Biochemist: The target is a ribonuclease P protein component from Candidatus Wolfebacteria: MLAKKFRLPIYKWQQEKKTTIARRSSFFIVKFRTNNLEFSRFGIIISAKVSKKAVARNKIKRTIFNFIRLKKLHLNSSRDILIIVLPLANQLTKKEIQEQLKQQLTVEI

The starting design is an 82-residue minibinder: MNPETEEKVLIAGAGVVEAVEDAREDGDSVMDRARKALAVVREALRNDPHRREILRELIVELRGELEPEVARRVLREVAKMI

This is the structural model for those sequences.
């Protein structure tokens, strides 16, 4: 859904020593780093603790990536953005997920 | 376990799954996929004083996330690192 070049390679996150800014809520942790690109990249982490069903976790991931694509959030800045989905997010509807992330992604530090 | 260590576990676990999937798409063998996964684990633990706790939690986090043959190899080696 979101093109692969806009997906953050998560395995490289801990290898890089960059200043990281975090925004936390009961449902998501959003971490930001600068990058040297002309666009933002997004990585989505969903713990097995959110749901034991891979189908359910993939549905949340698709919901978030589709939201990013449709709102063009990958084109508006030059940051690497890591979204960590916490277990309580499993209680949220699709609309609630989008509303909460809109708040956490649109606030610059 | 503190929240910072928990975040490291989640990031490392997701990185392992991602690396295995990328390697599978590249046509890598089961063994090469496992090797790439273990490289991610080792890098995530470099100089971390909580590595044993992270390794134990990675076994939990990765359970059921990898195809069985890759999972067997990766989790066996992660357990040996403890």
């Amino acid at each position: 859904m979101l093109a692969k070049k806009f997906r953050l390679p998560i395995y490289k996150w801990q290898q890089e020593k960059k200043t990281t800014i975090a925004r936390r809520s009961s449902f998501f942790i959003v971490k930001f780093r600068t990058n040297n690109l002309e666009f933002s990249r997004f990585g989505i982490i969903i713990s097995a603790k959110v749901s034991k069903k891979a189908v359910a976790r993939n549905k949340i991931k698709r919901t978030i990536f589709n939201f990013i694509r449709l709102k063009k959030l990958h084109l508006n800045s030059s940051r690497d953005i890591l979204i960590i989905v916490l277990p309580l997010a499993n209680q949220l509807t699709k609309k609630e997920i989008q509303e909460q992330l809109k708040q956490q992604l649109t606030v610059e530090i | 376990m503190n929240p910072e260590t928990e975040e490291k576990v989640l990031i490392a676990g997701a990185g392992v799954v991602e690396a295995v999937e990328d390697a599978r798409e590249d046509g890598d063998s089961v063994m090469d996929r496992a090797r790439k996964a273990l490289a991610v684990v080792r890098e995530a633990l470099r100089n971390d004083p909580h590595r044993r706790e992270i390794l134990r939690e990675l076994i939990v986090e990765l359970r059921g996330e990898l195809e069985p043959e890759v999972a067997r190899r990766v989790l066996r080696e992660v357990a040996k690192m403890i």

Where do they meet?

Structural biologist: All the structures and outcomes here are computed, not measured. The binder's first helix lies across a hydrophobic patch formed by the target's Ile10, Trp13, Ile45, Leu82 and Ile84. Helix 2 sits by target Tyr11 and Gln15, and helix 3 by target Ser47 and Ala48. Basic target residues surround the site, including Lys4, Arg24, Lys31, Lys49 and Arg57. Each design is compared with the template, meaning the best design so far.

Biochemist: What does I11F do?

Structural biologist: Binder Ile11, on helix 1, rests against target Trp13, Gln14, Ile45, Leu82 and Ile84. With phenylalanine, predicted affinity decreases sharply. The ring reaches the same residues, but binder Glu7 loses target Arg24 and Ile29, and binder Lys8 loses its hydrogen bond to target Gln14. The extra bulk probably displaces that stretch of helix.

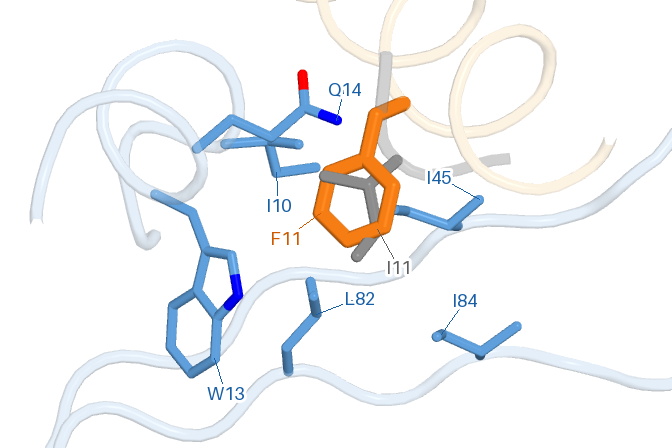
I11F beside target Trp13, Ile45, Leu82 and Ile84, with the old side chain gray, the new one orange and target residues blue. Throughout, dashed lines are the polar contacts of just the one model drawn; the discussion ignores those that don't recur across predictions.

Biochemist: And E7L with I11V?

Structural biologist: Binder Glu7 forms salt bridges with target Arg24 and Lys31 and touches Ile29, a helical turn from where binder Ile11 fills the patch. Predicted affinity decreases. Leu7 meets only target Ile84, while Val11 falls short of target Leu82 and Ile84. Lost charge pairing and looser packing could both contribute.

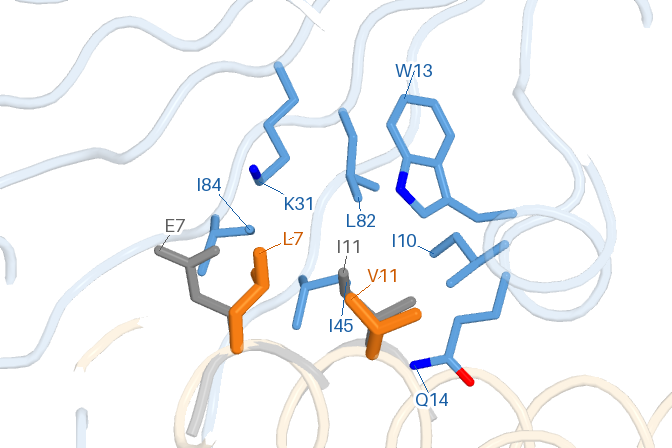
E7L and I11V with target Trp13, Lys31, Ile45 and Ile84.

Biochemist: What if I11V comes with K8R?

Structural biologist: Binder Lys8 has a backbone hydrogen bond with target Gln14, which binder Ile11 also touches. This pair decreases predicted affinity too. Arg8 only grazes Gln14, and Val11 keeps just target Gln14 and Ile45. Valine may be too small for the patch, though neither design isolates it.

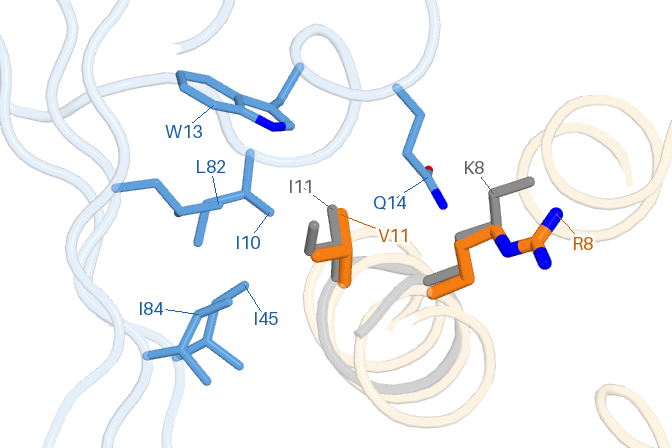
K8R and I11V with target Trp13, Gln14 and Ile45.

Biochemist: How about I11N with A12S?

Structural biologist: Next to the well-packed Ile11, binder Ala12 hardly reaches target Gln14. There is a large decrease in predicted affinity, and the binder cannot be placed reliably, so there are no new contacts to describe. Burying a polar amide in the hydrophobic patch is the likelier cause, but the serine may contribute.

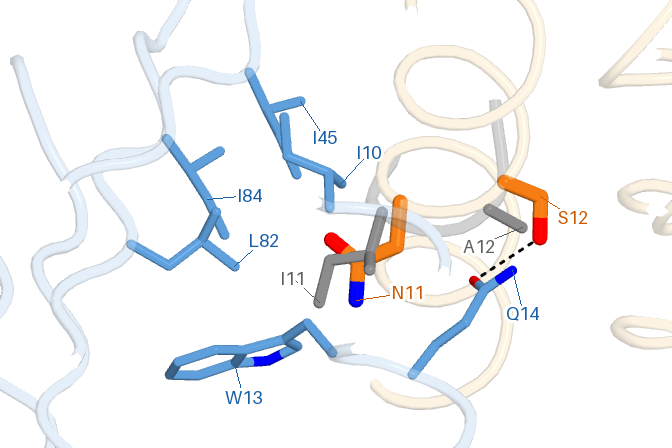
I11N and A12S with target Trp13, Gln14 and Ile45.

Biochemist: What happens with E6F and E43Q?

Structural biologist: Binder Glu6 brushes target Lys49, and Glu43, on helix 2, leans on target Gln15. Predicted affinity is about the same, so the starting design remains the template. Phe6 lies against Lys49 and Gln43 keeps the Gln15 contact, while binder Lys8 loses its hydrogen bond. Neither acid appears essential.

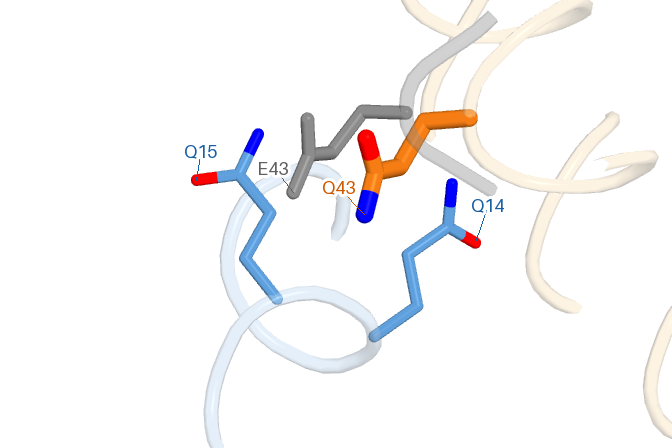
E43Q with target Gln14 and Gln15.

Biochemist: And K8H together with I11F?

Structural biologist: These replace the binder lysine bonded to target Gln14 and the isoleucine in the patch. Predicted affinity decreases greatly. His8 finds no stable partner, and Phe11 misses target Ile84. Since I11F alone is so costly, the ring is probably enough to explain this.

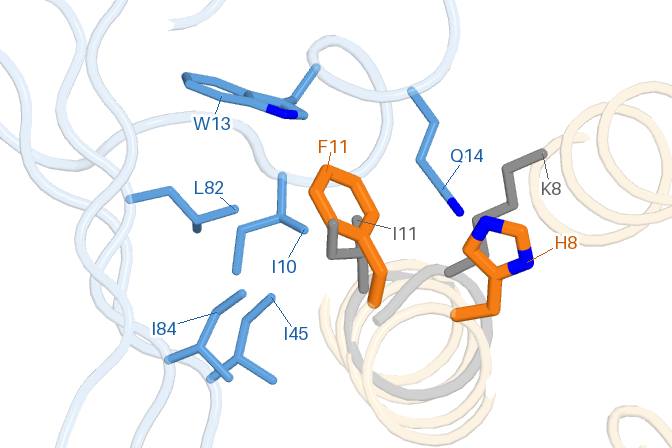
K8H and I11F with target Trp13, Gln14, Leu82 and Ile84.

Biochemist: What about E65Q, on helix 3?

Structural biologist: Binder Glu65 makes a salt bridge with target Arg57. Predicted affinity increases, and this design becomes the template. Gln65 hydrogen-bonds to the backbone of target Ile46, and binder Gly64 gains a backbone hydrogen bond with Arg57. A neutral amide may sit against this loop more easily than a carboxylate, which is costly to strip of water.

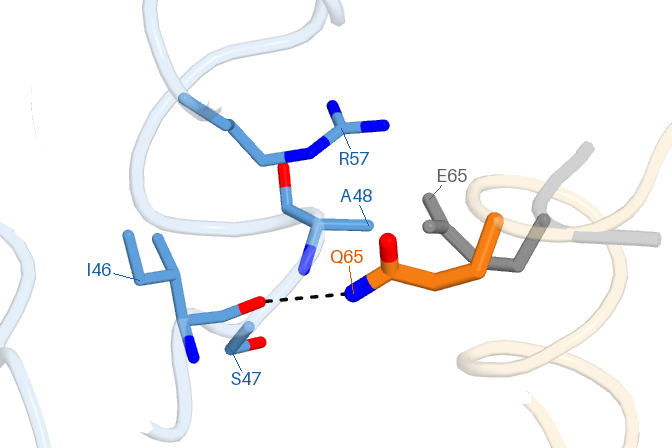
E65Q with target Ile46, Ser47, Ala48 and Arg57.

Biochemist: How do E18F and E57G fare?

Structural biologist: Binder Glu18, on helix 1, touches target Pro9 and Ile10 and hydrogen-bonds to the backbone of Ile10 and Tyr11. Binder Glu57, on helix 3, only skims target Lys49 in this template. Predicted affinity holds roughly level, and neither mutation is kept. Phe18 lies against target Leu8, Pro9 and Tyr11, and Gly57 has no lasting contact. Binder Glu21 and Glu25 gain salt bridges with target Lys61 and Arg7, respectively. These and the ring's packing may offset the lost hydrogen bonds.

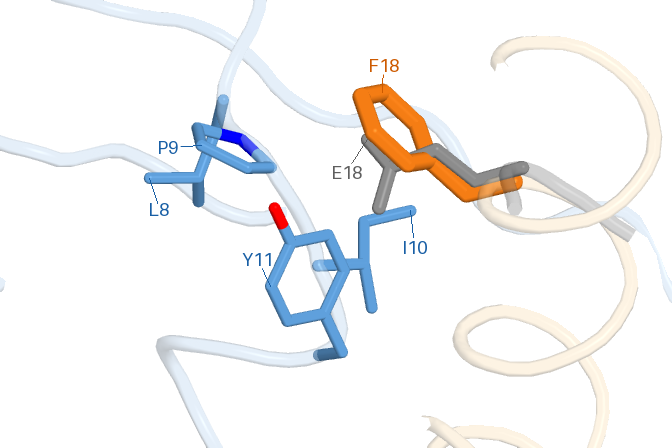
E18F with target Leu8, Pro9, Ile10 and Tyr11.

Biochemist: What does the charge reversal E43K do?

Structural biologist: Binder Glu43 rests on target Gln15. Predicted affinity is essentially unchanged, and the template stays. Lys43 makes the same contact, suggesting that charge matters little here. The hydrogen bonds from binder Gly64 and Gln65 disappear without evident cost, so they may not be what favors E65Q.

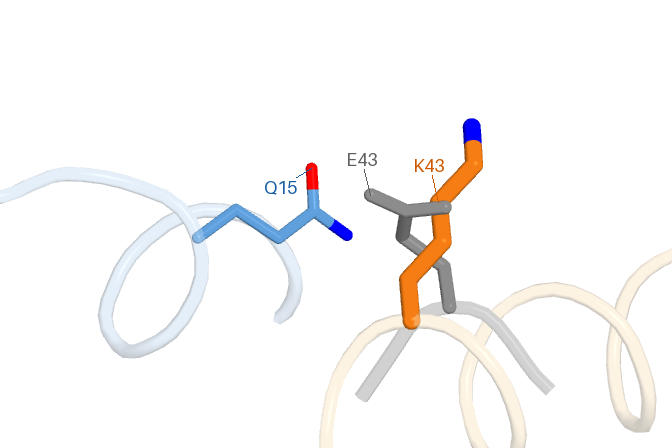
E43K with target Gln15.

Biochemist: And A14Y?

Structural biologist: Binder Ala14, midway along helix 1, sits against target Ile10 and Ile45. Tyrosine leaves predicted affinity about where it is and is not carried forward. It keeps those contacts, reaches target Ile46 and hydrogen-bonds to target Lys61, while binder Asp22 loses its salt bridge with target Lys4. There seems to be room for a ring, but no net reward.

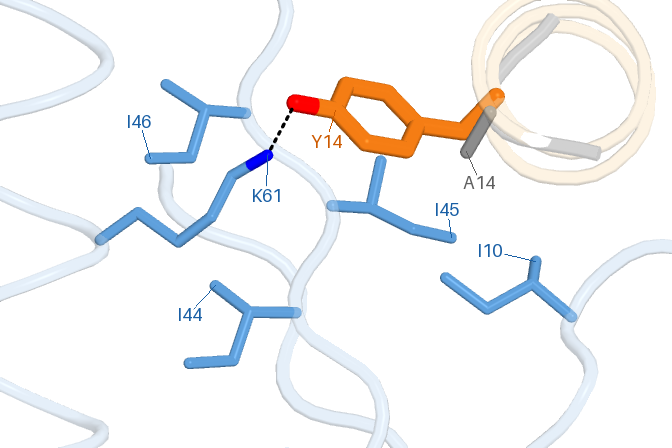
A14Y with target Ile10, Ile45, Ile46 and Lys61.

Biochemist: What about E61D?

Structural biologist: Binder Glu61, on helix 3, lies against target Ser47 and hydrogen-bonds to it and to the backbone of Ala48. Predicted affinity shows no real change, so the template stands. The shorter Asp61 scarcely reaches either residue, which suggests those bonds are dispensable or offset by shifts elsewhere, such as binder Val40 meeting target Gln15.

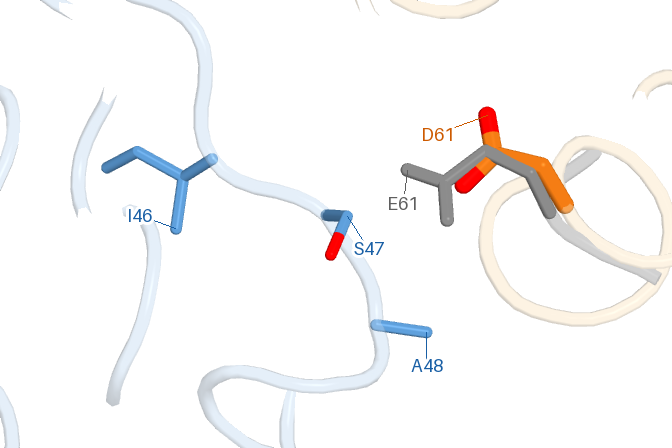
E61D with target Ile46, Ser47 and Ala48.

Biochemist: How does A14V compare?

Structural biologist: It replaces the binder alanine touching target Ile10 and Ile45. Again predicted affinity is about the same, and the mutation is dropped. Val14 contacts only Ile45, and binder Asp26 takes over from Asp22 at target Lys4. Small adjustments along the helix apparently absorb the branched side chain.

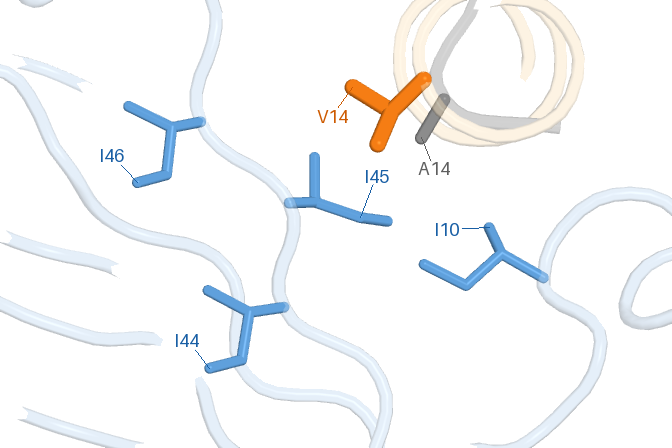
A14V with target Ile10, Ile44, Ile45 and Ile46.

Biochemist: And L10I with E18V?

Structural biologist: Binder Leu10 rests on target Ser47, while binder Glu18 bonds to the target backbone at Ile10 and Tyr11. Predicted affinity decreases steeply. The new isoleucine still touches Ser47, but Val18 barely reaches target Ile10. Valine offers neither glutamate's hydrogen bonds nor phenylalanine's broad surface, a plausible cause, although L10I may share the blame.

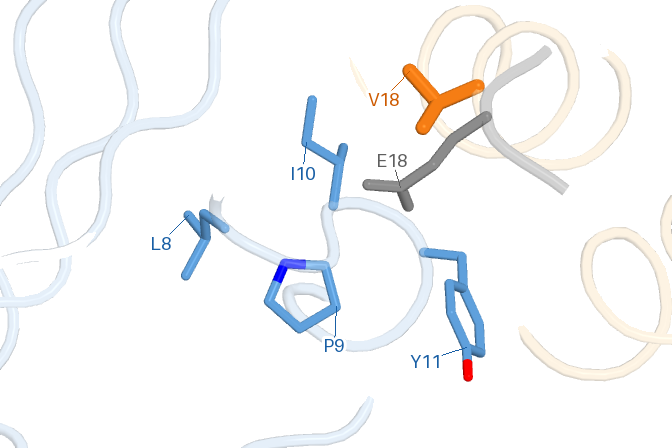
E18V with target Leu8, Pro9, Ile10 and Tyr11.

Biochemist: What comes of E6G with E61L?

Structural biologist: Binder Glu6 has only a glancing contact with target Lys49, whereas Glu61 bonds to target Ser47 and Ala48. Together the mutations decrease predicted affinity. Neither new residue stays in touch with the target, and binder Leu10 comes away from Ser47. Leucine may be a poor match for the polar groups there.

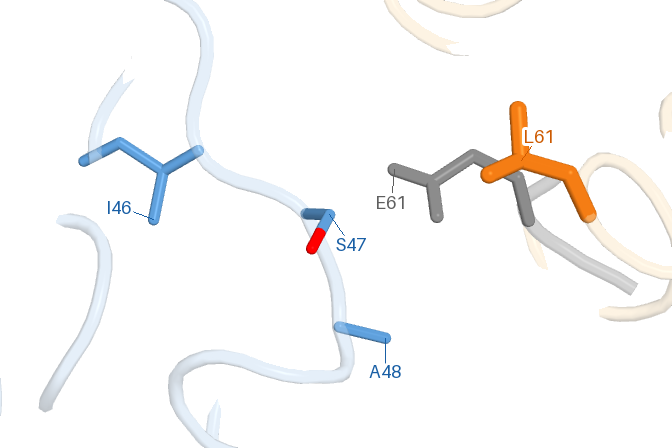
E61L with target Ile46, Ser47 and Ala48.

Biochemist: And E61L by itself?

Structural biologist: The same partner of target Ser47 and Ala48 is replaced, with binder Glu6 intact. The decrease in predicted affinity is large. Leu61 makes no persistent contact, and binder Gly64 and Gln65 lose their hydrogen bonds. Since aspartate is tolerated with little contact, polarity or negative charge probably matters more than particular bonds. The contacts don't explain why the loss is milder alongside E6G.

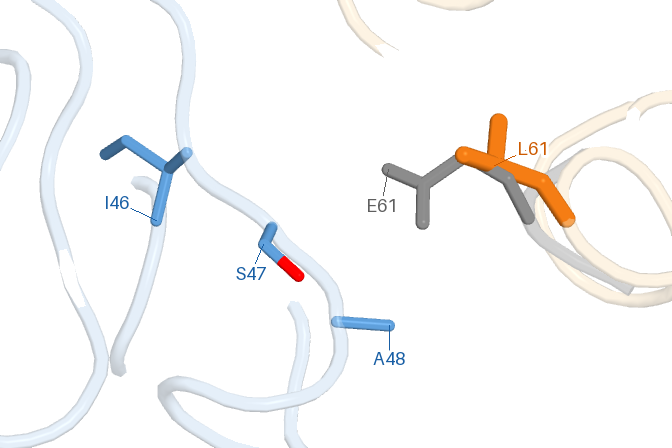
E61L beside the target's Ile46, Ser47 and Ala48.

Biochemist: What does E7G do?

Structural biologist: Binder Glu7 pairs with Arg24 and Lys31 on the target's strands. Without it, predicted affinity decreases sharply. Gly7 merely grazes target Ile84, and although binder Leu10 and Ile11 now reach that residue, the salt bridges are gone. Their loss is the likely cause, consistent with the design containing E7L, and glycine may also loosen the helix.

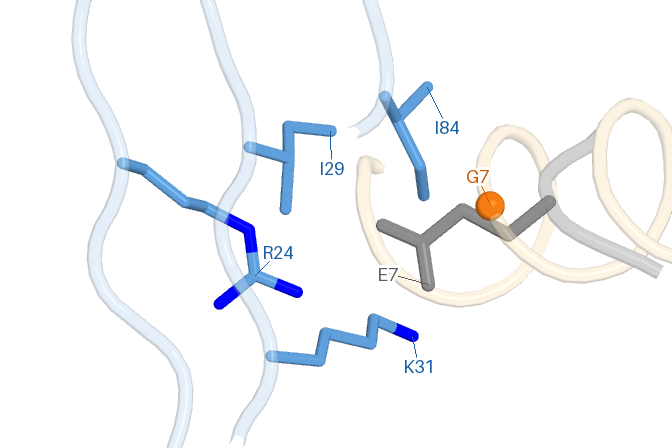
E7G with target Arg24, Ile29, Lys31 and Ile84.

Biochemist: And A14G?

Structural biologist: This removes the binder methyl group that touches target Ile10 and Ile45. Predicted affinity increases, so A14G joins E65Q in the template. Gly14 has little contact with either residue, binder Ile11 gains target Ile84, and binder Gln65 loses its bond to target Ile46. The helix may settle differently on the patch. Simple crowding is doubtful, since tyrosine and valine are tolerated, and the contacts don't fully explain the gain.

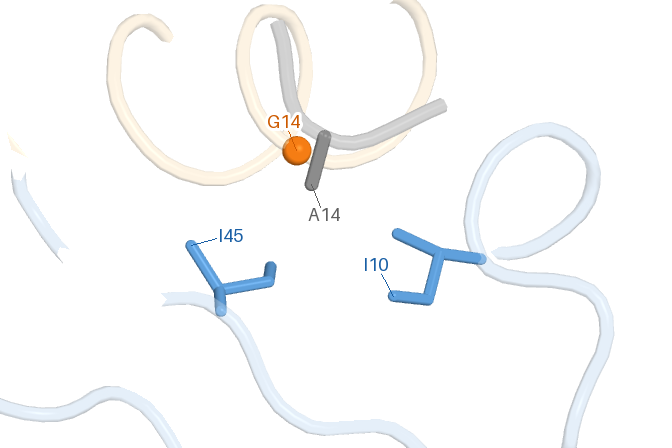
A14G with target Ile10 and Ile45.

Biochemist: What about E18Q with Q65R?

Structural biologist: Binder Glu18 still bonds to the backbone of target Ile10 and Tyr11, and Gln65 now rests on target Ala48 and Arg57. The pair increases predicted affinity, and both enter the template. Gln18 hydrogen-bonds to the backbone of target Leu8 and Ile10, plausibly because an amide can donate as well as accept. Arg65 keeps the packing and bonds to the backbone of target Ile46, despite the like charge of Arg57 nearby. Binder Glu25 and Asp26 gain salt bridges with target Arg7 and Lys4, though binder Asp22 loses Lys4 and binder Arg33 comes close to it. Neither mutation can be credited alone.

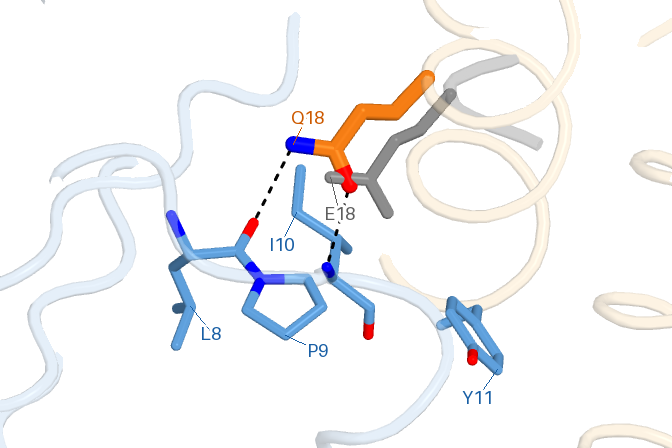
E18Q with target Leu8, Pro9, Ile10 and Tyr11.

Biochemist: How do E6D and V40H fare?

Structural biologist: In this template, binder Glu6 forms a salt bridge with target Lys49, and Val40, on helix 2, touches target Tyr11 and Gln15. Predicted affinity stays about level, and neither is kept. Asp6 loses the bridge, while His40 lies on Tyr11 and hydrogen-bonds to Gln15. The effects may cancel, or both may be small.

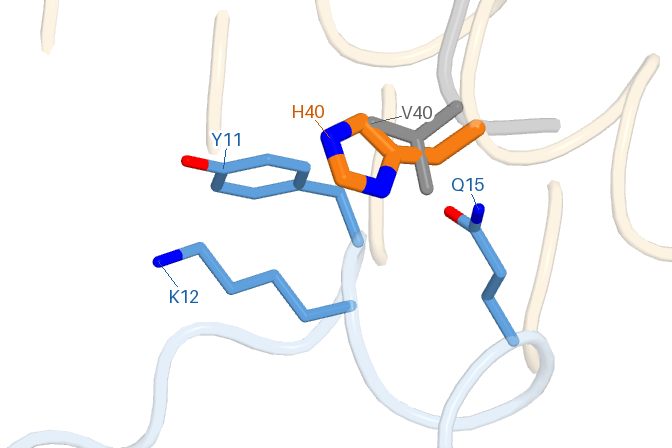
V40H with target Tyr11, Lys12 and Gln15.

Biochemist: Which design ranks highest overall?

Structural biologist: The one carrying A14G, E18Q and E65R, the last by way of glutamine. Its predicted affinity is far above the starting design's, and its interface is modelled with confidence. Its sequence is: MNPETEEKVLIAGGGVVQAVEDAREDGDSVMDRARKALAVVREALRNDPHRREILRELIVELRGRLEPEVARRVLREVAKMI

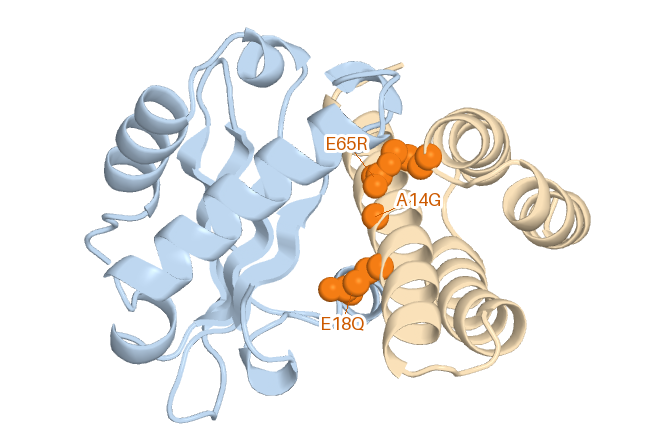
The final complex, with the target pale blue, the binder pale orange and side chains that differ from the start as orange spheres.

Biochemist: So what does this target want from a binder?

Structural biologist: The predictions favor an interface carried by binder positions 7, 11 and 61: glutamate at 7 to pair with target Arg24 and Lys31, isoleucine at 11 to fit the hydrophobic patch, and an acid at 61 near target Ser47. They also favor glycine at 14, and glutamine over glutamate at 65. Better still is arginine at 65 combined with glutamine at 18, both bonding to the target's backbone. Binder positions 6, 40, 43 and 57 look more permissive, though mostly on the evidence of paired mutations.

They argue against phenylalanine at 11, glycine at 7 and leucine at 61. From paired mutations only, they also disfavor valine or asparagine at 11, leucine at 7 and valine at 18.